# Nanobody substitutions against a Roseobacteraceae ATPase

The target is an ATPase from Roseobacteraceae, possibly a single domain of the protein.

Target sequence: MTDHILITGCSGGGKTTLINALAKRGHLIVPEPGLRIVQDERASGGSALPWIDMAAFLWRALEMAKADLARMADQSPTVFYDRGLLDAAVGLKTLCDVPFCETLGPVFPYATRVILAPPWRNNFEQTDDRQHSFKEAKREYDSIRGAVQDLKCDIVTLPFLDIAARVAFVERTFGLKRPLGINPTNRRKP

Starting nanobody (both chains are numbered sequentially, without an antibody numbering scheme): QVQLVESGGGLVQSGDSLRLSCTASGRKISFTFMGWYRQAPGKRRELVADINVLGTTQYADSVKGRFTISRDNTKDTVYLQMNSLKPEDTAVYYCNAIDMGLRKEYWGKGTQVTVSS

The predicted pose of the binder on its target:
Amino acid sequence: MTDHILITGCSGGGKTTLINALAKRGHLIVPEPGLRIVQDERASGGSALPWIDMAAFLWRALEMAKADLARMADQSPTVFYDRGLLDAAVGLKTLCDVPFCETLGPVFPYATRVILAPPWRNNFEQTDDRQHSFKEAKREYDSIRGAVQDLKCDIVTLPFLDIAARVAFVERTFGLKRPLGINPTNRRKP
Amino acid sequence: QVQLVESGGGLVQSGDSLRLSCTASGRKISFTFMGWYRQAPGKRRELVADINVLGTTQYADSVKGRFTISRDNTKDTVYLQMNSLKPEDTAVYYCNAIDMGLRKEYWGKGTQVTVSS
């Protein structure tokens, strides 16, 4: 049985750095759908981009997140997801009034302990645009946190610590050991 | 207020190499998609290469094997190494950044690359 661990929250919370660090330690990771969608759309000249057509982007993200879960269904012991089905579902509910029963379905597909990355004030500059960015990041975080609570999932809040301490926190919290020899091409010790 | 400044363009001969640089100010690039587009006279702007926040790259078919995109987040700089240049590579090259969290796209002013036969 594969443990599918969702990492979500907001931009500016350090998710990207954590995901990269977990991958370097040999854990299986799935990068966020948004990164792949943007590269695909830029290669094809498509318009399913957040600044052009957010609804189309979110539907693509939902579809991709479902495919990711199916593709990883038999991977043992653990897979970490940088955003996923929940993030797209929250977006679609907010923007398009699509209910969770149509997006998430009847059973939450991730582990019931969800890692949330809160906005980290040090990642925002002191300008009007940056202060607005922090407010938007907090709004995003609060929306995701509310959805996790409504689904009766447990919140694991990522602490404001350096990357090594954050990785140790995640591994300890989920009872994980550093995977042995899992990265076939570039396995490197710290 | 994000500014992207390209450098490294110039006039070279077919078969030569050039390295373009793009330095960002006003935002750490560790949180952004970075990319290079080009536009020849009378043509549409086209993607050359991009690199996401995780380091995943993609390339236009016309440059695969000749061009390499890379990023140095400590210097807030993205590079395009252009090898085996052809006259068809002649264009203005634009740096591009995408901040997914802010849902904003930024463009540099461009740098001219001219490849003579």

All structures and binding effects described here are inferred by computation rather than measured.

## Phe31Arg + Ile51Thr + Leu102Ile + Glu105Lys

Phe31Arg + Ile51Thr + Leu102Ile + Glu105Lys is predicted to be very harmful relative to the starting nanobody, which remains the template. Glu105 in CDR3 hydrogen-bonds to target Trp51, while the other replaced residues make little or no contact. Lysine cannot accept that bond, a plausible cause, although the design has no reliable binding geometry to inspect.

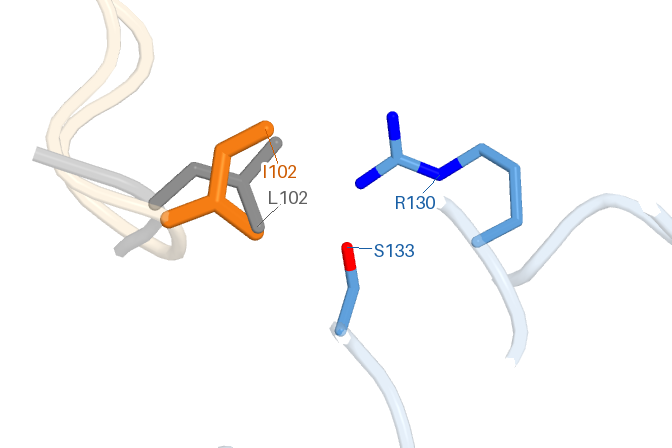
Leu102Ile is overlaid on the template's pose near target Arg130 and Ser133, with old side chains in gray, new ones in orange and target residues in blue. Here and below, any dashes link polar atoms that lie close in one sampled model; the description keeps to bonds found in a majority of the models.

## Asn52Met + Ile98Lys + Gly101Phe + Leu102Met

Asn52Met + Ile98Lys + Gly101Phe + Leu102Met gives a much poorer predicted binder, with no dependable pose. In the template, CDR2 Asn52 hydrogen-bonds to target Gln39, and CDR3 Ile98 rests against target Arg42 and Trp51. Methionine gives up the polar amide, and lysine may bring positive charge too near the arginine.

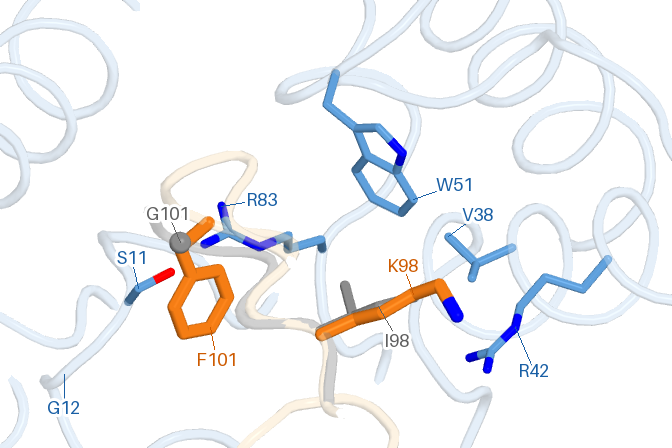
Gly101Phe and Ile98Lys are overlaid on the template's pose with target Ser11, Arg42 and Trp51.

## Phe33Leu + Lys104Asn

The pair Phe33Leu + Lys104Asn is predicted to be strongly deleterious. Phe33 in CDR1 covers Leu35, Val38 and Gln39 on a target helix, whereas Lys104 only grazes target Asp129. Leucine keeps the hydrophobicity but may fit the helix poorly. The design's placement is too uncertain to check this.

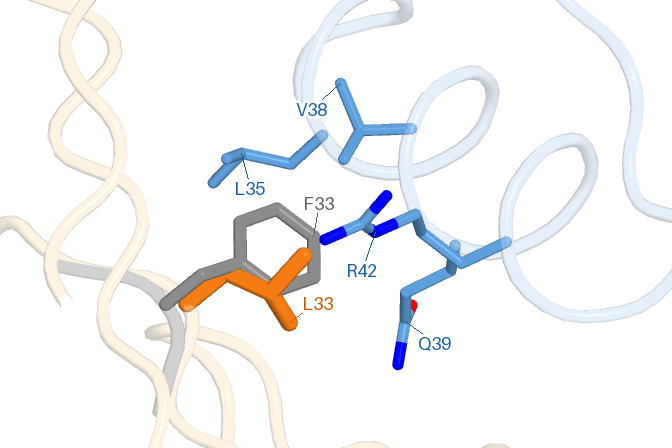
Phe33Leu is shown with target Leu35, Val38, Gln39 and Arg42.

## Phe33Tyr + Leu54Trp

Predicted binding is much poorer with Phe33Tyr + Leu54Trp, and no clear pose emerges. Both substitutions enlarge residues that touch target Leu35, with CDR2 Leu54 also reaching target Pro31. The added hydroxyl or the bulky indole may crowd this surface.

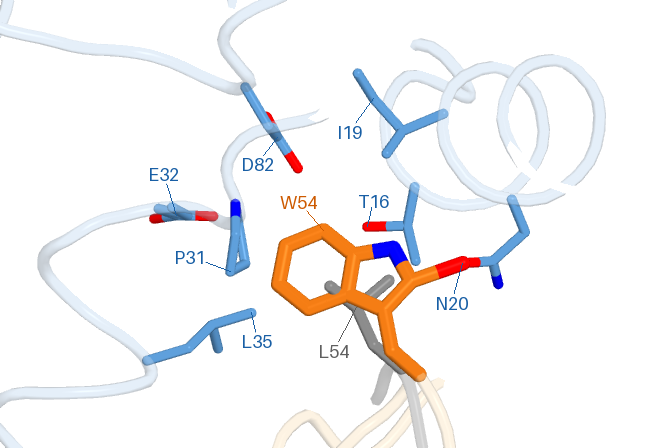
Leu54Trp is shown with target Thr16, Pro31 and Leu35.

## Phe31His + Leu54Phe + Thr56Ser + Met100Lys

Phe31His + Leu54Phe + Thr56Ser + Met100Lys is predicted to be highly harmful. CDR3 Met100 lies against target Gly34, Val38 and Phe57, a nonpolar patch where lysine's charge would be costly to bury. Thr56 bonds to target Gln39 through its backbone, which serine could preserve. Without a trustworthy pose, lysine is only a suspect.

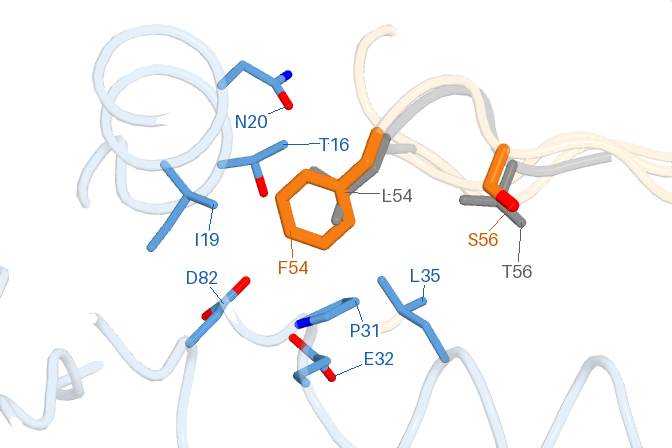
Leu54Phe and Thr56Ser are shown with target Thr16, Pro31 and Leu35.

## Phe31His + Asn52Phe + Gln58Leu + Met100Ser

A far poorer predicted binder results from Phe31His + Asn52Phe + Gln58Leu + Met100Ser, and its orientation is unresolved. The template's Asn52 and Gln58 hydrogen-bond to target Gln39, the latter to its backbone, and neither replacement side chain can do so. Ser100 is also probably too short to cover the nonpolar patch.

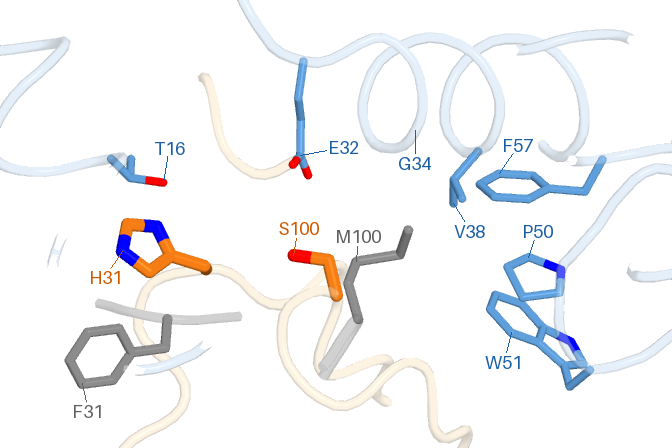
Met100Ser and Phe31His are shown with target Gly34, Val38 and Phe57.

## Gln58Tyr + Leu102His

Gln58Tyr + Leu102His is predicted to be neutral, and the template is kept. Tyr58 trades the bond to target Gln39 for contact with target Ala43. His102 hydrogen-bonds to target Ser133, which leucine only brushed. Elsewhere, binder Met100 gains contact with target Leu35, while binder Asp50 loses its bond to Gln39 and other CDR2 contacts recede. Gains and losses appear to cancel.

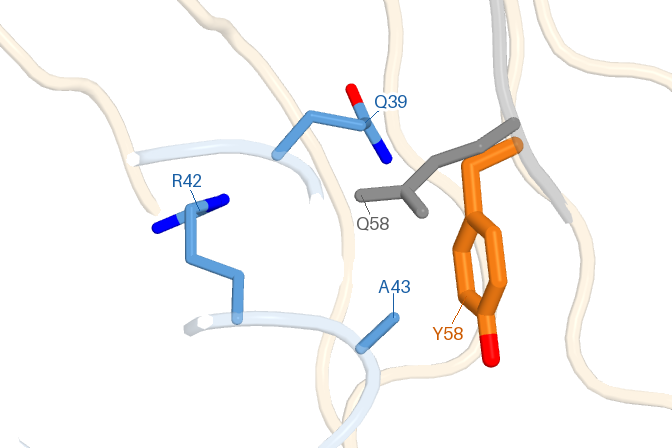
Gln58Tyr is shown with target Gln39, Arg42 and Ala43.

## Gly35Asn + Asp50Tyr

Gly35Asn + Asp50Tyr is predicted to be severely deleterious, leaving no credible pose. CDR2 Asp50 forms a salt bridge with target Arg42 and a hydrogen bond with target Gln39. Tyrosine removes the negative charge, while Asn35 adds bulk where glycine just reaches that arginine. Either could disrupt the site.

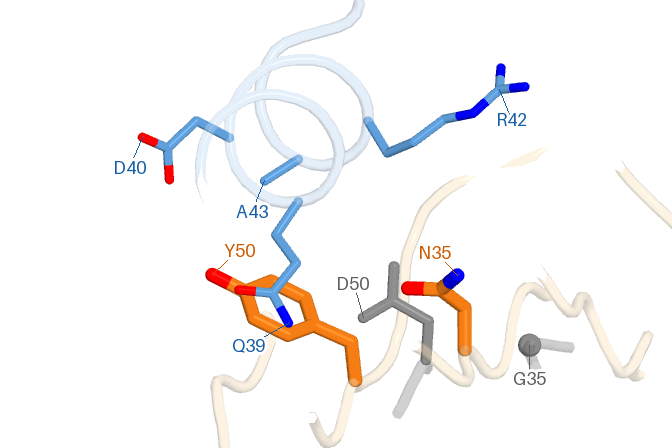
Asp50Tyr and Gly35Asn are shown with target Gln39, Asp40, Arg42 and Ala43.

## Asn52His + Leu102Tyr

With Asn52His + Leu102Tyr, the nanobody is a poorer predicted binder, and its pose shifts. Tyr102 hydrogen-bonds to target Glu32 and touches target Val38 and Pro50. His52 meets target Leu35 instead of Gln39, binder Asp50 loses its bond to Gln39, and binder Val53 leaves target Thr16 and Leu35. The new contacts apparently do not repay this loosening of CDR2.

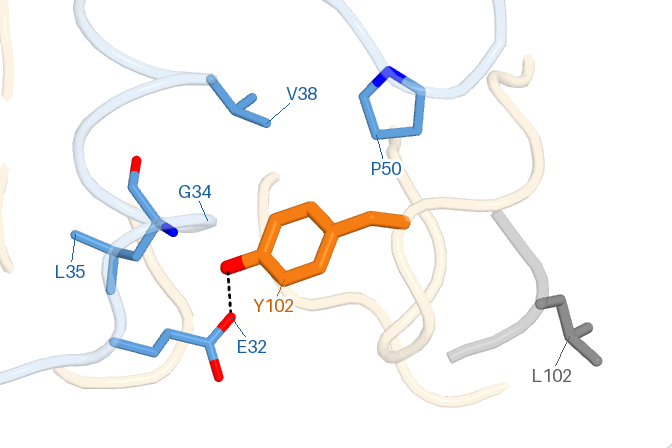
Leu102Tyr is shown with target Glu32, Val38 and Pro50, with the old binder overlaid on the new pose.

## Arg27Tyr + Gly35Trp + Asn96Ser + Gly101Asn

The set Arg27Tyr + Gly35Trp + Asn96Ser + Gly101Asn is predicted to be very harmful. Tyr27 removes a positive charge near target Arg130, which might be expected to help. However, Trp35 may crowd target Arg42, and Ser96 may be too short to keep asparagine's hydrogen bond to it. The modelled complex is too doubtful to tell.

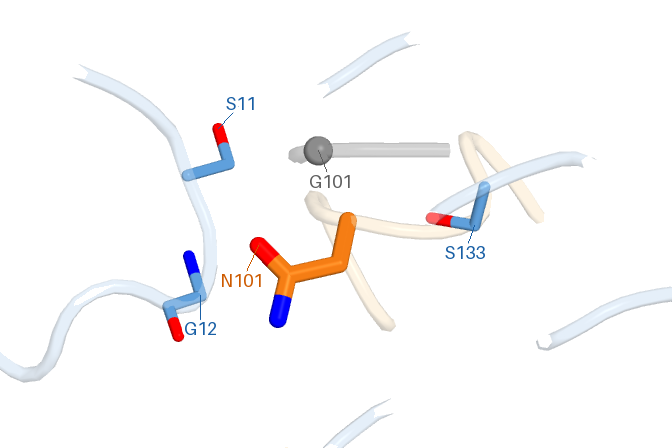
Gly101Asn is shown with target Ser11, Gly12 and Ser133.

## Leu54Lys + Ile98Leu + Gly101Lys + Glu105Asp

Leu54Lys + Ile98Leu + Gly101Lys + Glu105Asp makes a poorer predicted binder of uncertain pose. Lys54 puts a charge where leucine meets target Pro31 and Leu35. Leu98 and Asp105 are conservative, but their altered shape and reach could disturb contacts with target Trp51.

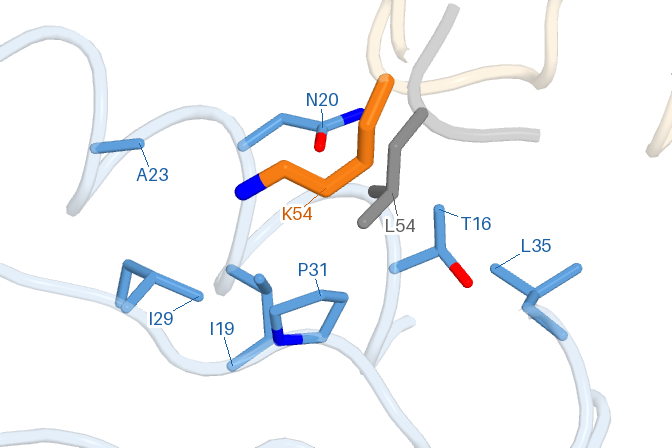
Leu54Lys is shown with target Thr16, Pro31 and Leu35.

## Arg27Gln + Phe31Tyr + Phe33Leu + Thr57Ala

Arg27Gln + Phe31Tyr + Phe33Leu + Thr57Ala is predicted to be deleterious and yields no settled pose. Binder Phe31 has no stable target contact, and Thr57 only skims target Gln39. Leucine again replaces the ring covering the target helix, and removing the charge near target Arg130 does not rescue the combination.

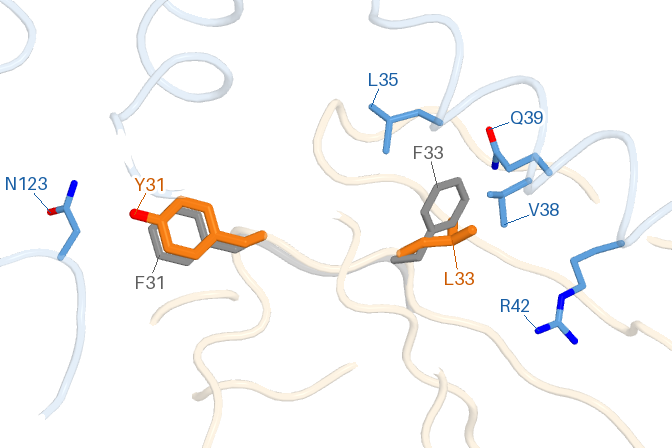
Phe33Leu and Phe31Tyr are shown with target Leu35, Val38, Gln39 and Asn123.

## Gly26Arg + Phe31Arg + Phe33Tyr + Asn96Gln

Predicted binding is far poorer for Gly26Arg + Phe31Arg + Phe33Tyr + Asn96Gln, which cannot be placed reliably. The new arginines replace residues with little or no contact. More plausibly, Tyr33 fits the target helix badly, or the longer Gln96 misplaces the amide that bonds to target Arg42.

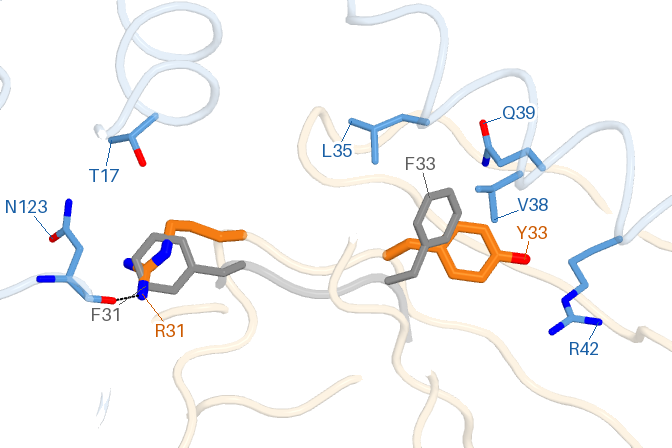
Phe33Tyr and Phe31Arg are shown with target Leu35, Val38, Gln39 and Asn123.

## Phe33Arg + Arg103Tyr

Together, Phe33Arg + Arg103Tyr are predicted to be strongly harmful, with no well-defined pose. Arg33 would bring charge to target Leu35 and Val38, close to the target's own Arg42. In CDR3, Tyr103 puts a rigid ring in place of the flexible chain lying against target Met54.

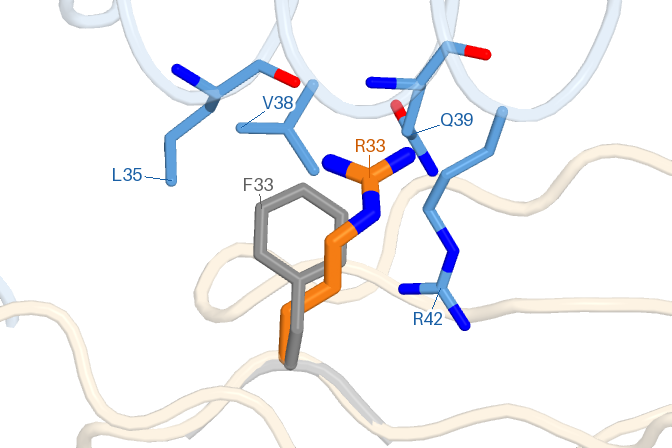
Phe33Arg is overlaid on the template's pose with target Leu35, Val38, Gln39 and Arg42.

## Gln58Glu + Arg103Lys

Gln58Glu + Arg103Lys produces a much poorer predicted binder whose position is unclear. Glutamate cannot donate a hydrogen bond to the backbone of target Gln39, but Tyr58 lost that bond in a neutral design, so the added charge is a likelier concern. Lys103 keeps its charge but lacks arginine's flat end, which may matter beside target Met54.

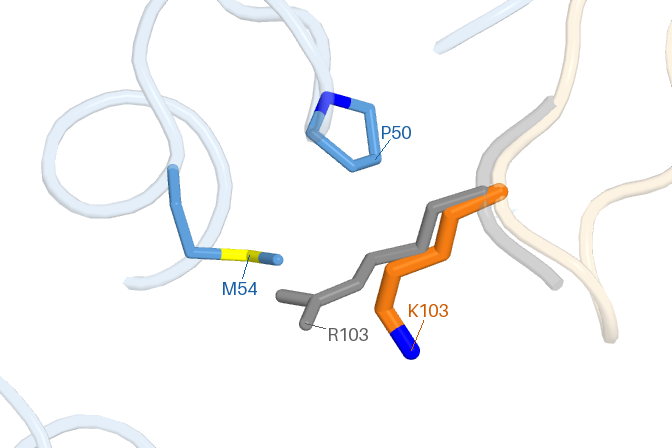
Arg103Lys is shown with target Pro50 and Met54.

## Gly35Asp + Thr56Gly + Asn96Tyr + Leu102Arg

Gly35Asp + Thr56Gly + Asn96Tyr + Leu102Arg is predicted to be highly deleterious, and no convincing pose is found. Asp35 offers target Arg42 an opposite charge, but there may be no room for it. Tyr96 replaces that arginine's amide partner, Gly56 may loosen the backbone that bonds to target Gln39, and Arg102 risks repulsion from target Arg130.

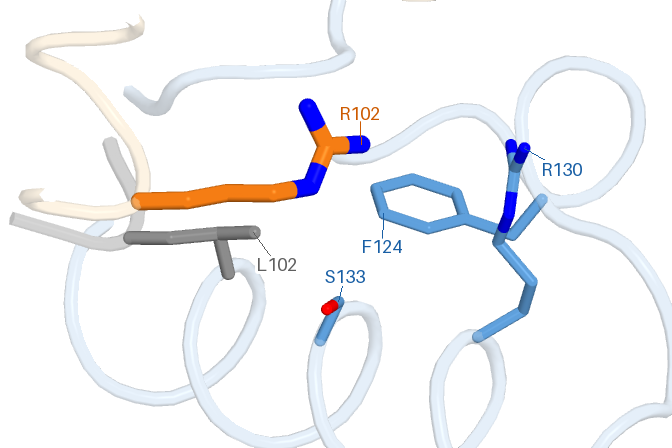
Leu102Arg is shown with target Phe124, Arg130 and Ser133.

## Phe33Ile + Met34Leu + Asn52Thr + Ile98Gly

Phe33Ile + Met34Leu + Asn52Thr + Ile98Gly is predicted to be strongly beneficial and becomes the template. Ile33 keeps contact with target Val38 and reaches target Arg42, leaving Leu35 and Gln39. Thr52 lies against those vacated target residues, although asparagine's hydrogen bond is gone. Gly98 withdraws from Arg42 and only grazes target Trp51, while binder position 34 has no stable contact before or after.

Elsewhere, binder Lys28 meets target Glu125, and binder Leu54 moves from target Pro31 to Thr16, which binder Val53 leaves. Framework Tyr37 loses its bond to Arg42. Smaller side chains may let the helix settle more snugly. Since designs with Leu33 fared poorly, isoleucine's branching or its accompanying substitutions probably matter, but none can be credited alone.

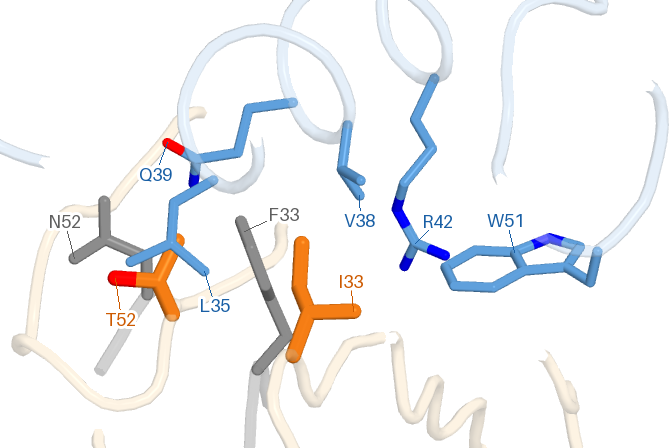
Phe33Ile and Asn52Thr are shown with target Leu35, Val38, Gln39 and Arg42.

## Leu54Asn + Met100Ile

Leu54Asn + Met100Ile gives a better predicted binder than the new template and is carried forward. Asn54 keeps contact with target Leu35 but releases Thr16. Ile100 lets go of Leu35 while retaining target Gly34, Val38, Pro50 and Phe57. Neither gains a partner, so the contacts do not explain the improvement. Possibly the less flexible isoleucine pays a smaller entropic cost on binding.

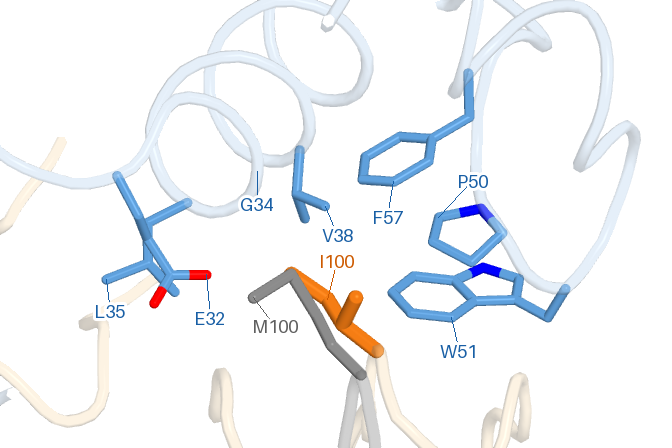
Met100Ile is shown with target Gly34, Val38, Pro50 and Phe57.

## The resulting nanobody

The best design carries Phe33Ile + Met34Leu + Asn52Thr + Leu54Asn + Ile98Gly + Met100Ile. It is a far better predicted binder than the starting nanobody, and its interface is modelled with confidence.

Final sequence: QVQLVESGGGLVQSGDSLRLSCTASGRKISFTILGWYRQAPGKRRELVADITVNGTTQYADSVKGRFTISRDNTKDTVYLQMNSLKPEDTAVYYCNAGDIGLRKEYWGKGTQVTVSS

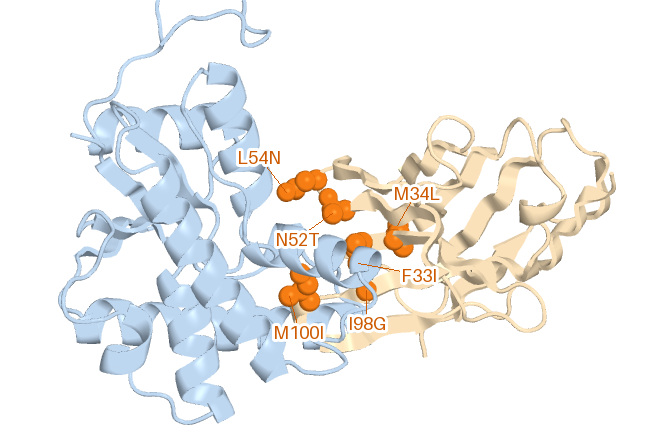
The final complex is shown with the target in pale blue, the binder in pale orange and the substituted side chains as orange spheres.

## What the target asks of a binder

The predictions favor a binder that pairs polar groups with Gln39 and Arg42 on the target helix. Binder Asp50 bonds to both, Asn96 engages the arginine, and Gln58 and the backbone of Thr56 hold the glutamine. Framework Leu47 flanks the arginine. Beside the helix, binder Glu105 hydrogen-bonds to target Trp51, and Arg103 lies against target Pro50 and Met54.

Around these anchors, the predictions favor compact side chains: Ile33 against target Val38 and Arg42, Thr52, Val53 and Asn54 around target Leu35, and glycine at binder positions 35 and 98. Binder position 100 appears to need a hydrophobic residue such as isoleucine to cover target Gly34, Val38, Pro50 and Phe57.

The predictions argue against bulky residues at binder positions 35, 52 and 54, lysine or serine at 100, leucine, tyrosine or arginine at 33, and new positive charge near target Arg42. Replacing Asp50, Asn96, Arg103 or Glu105 also accompanies poorer predicted binding. Because every design changes several residues, these preferences rest on combinations rather than isolated substitutions.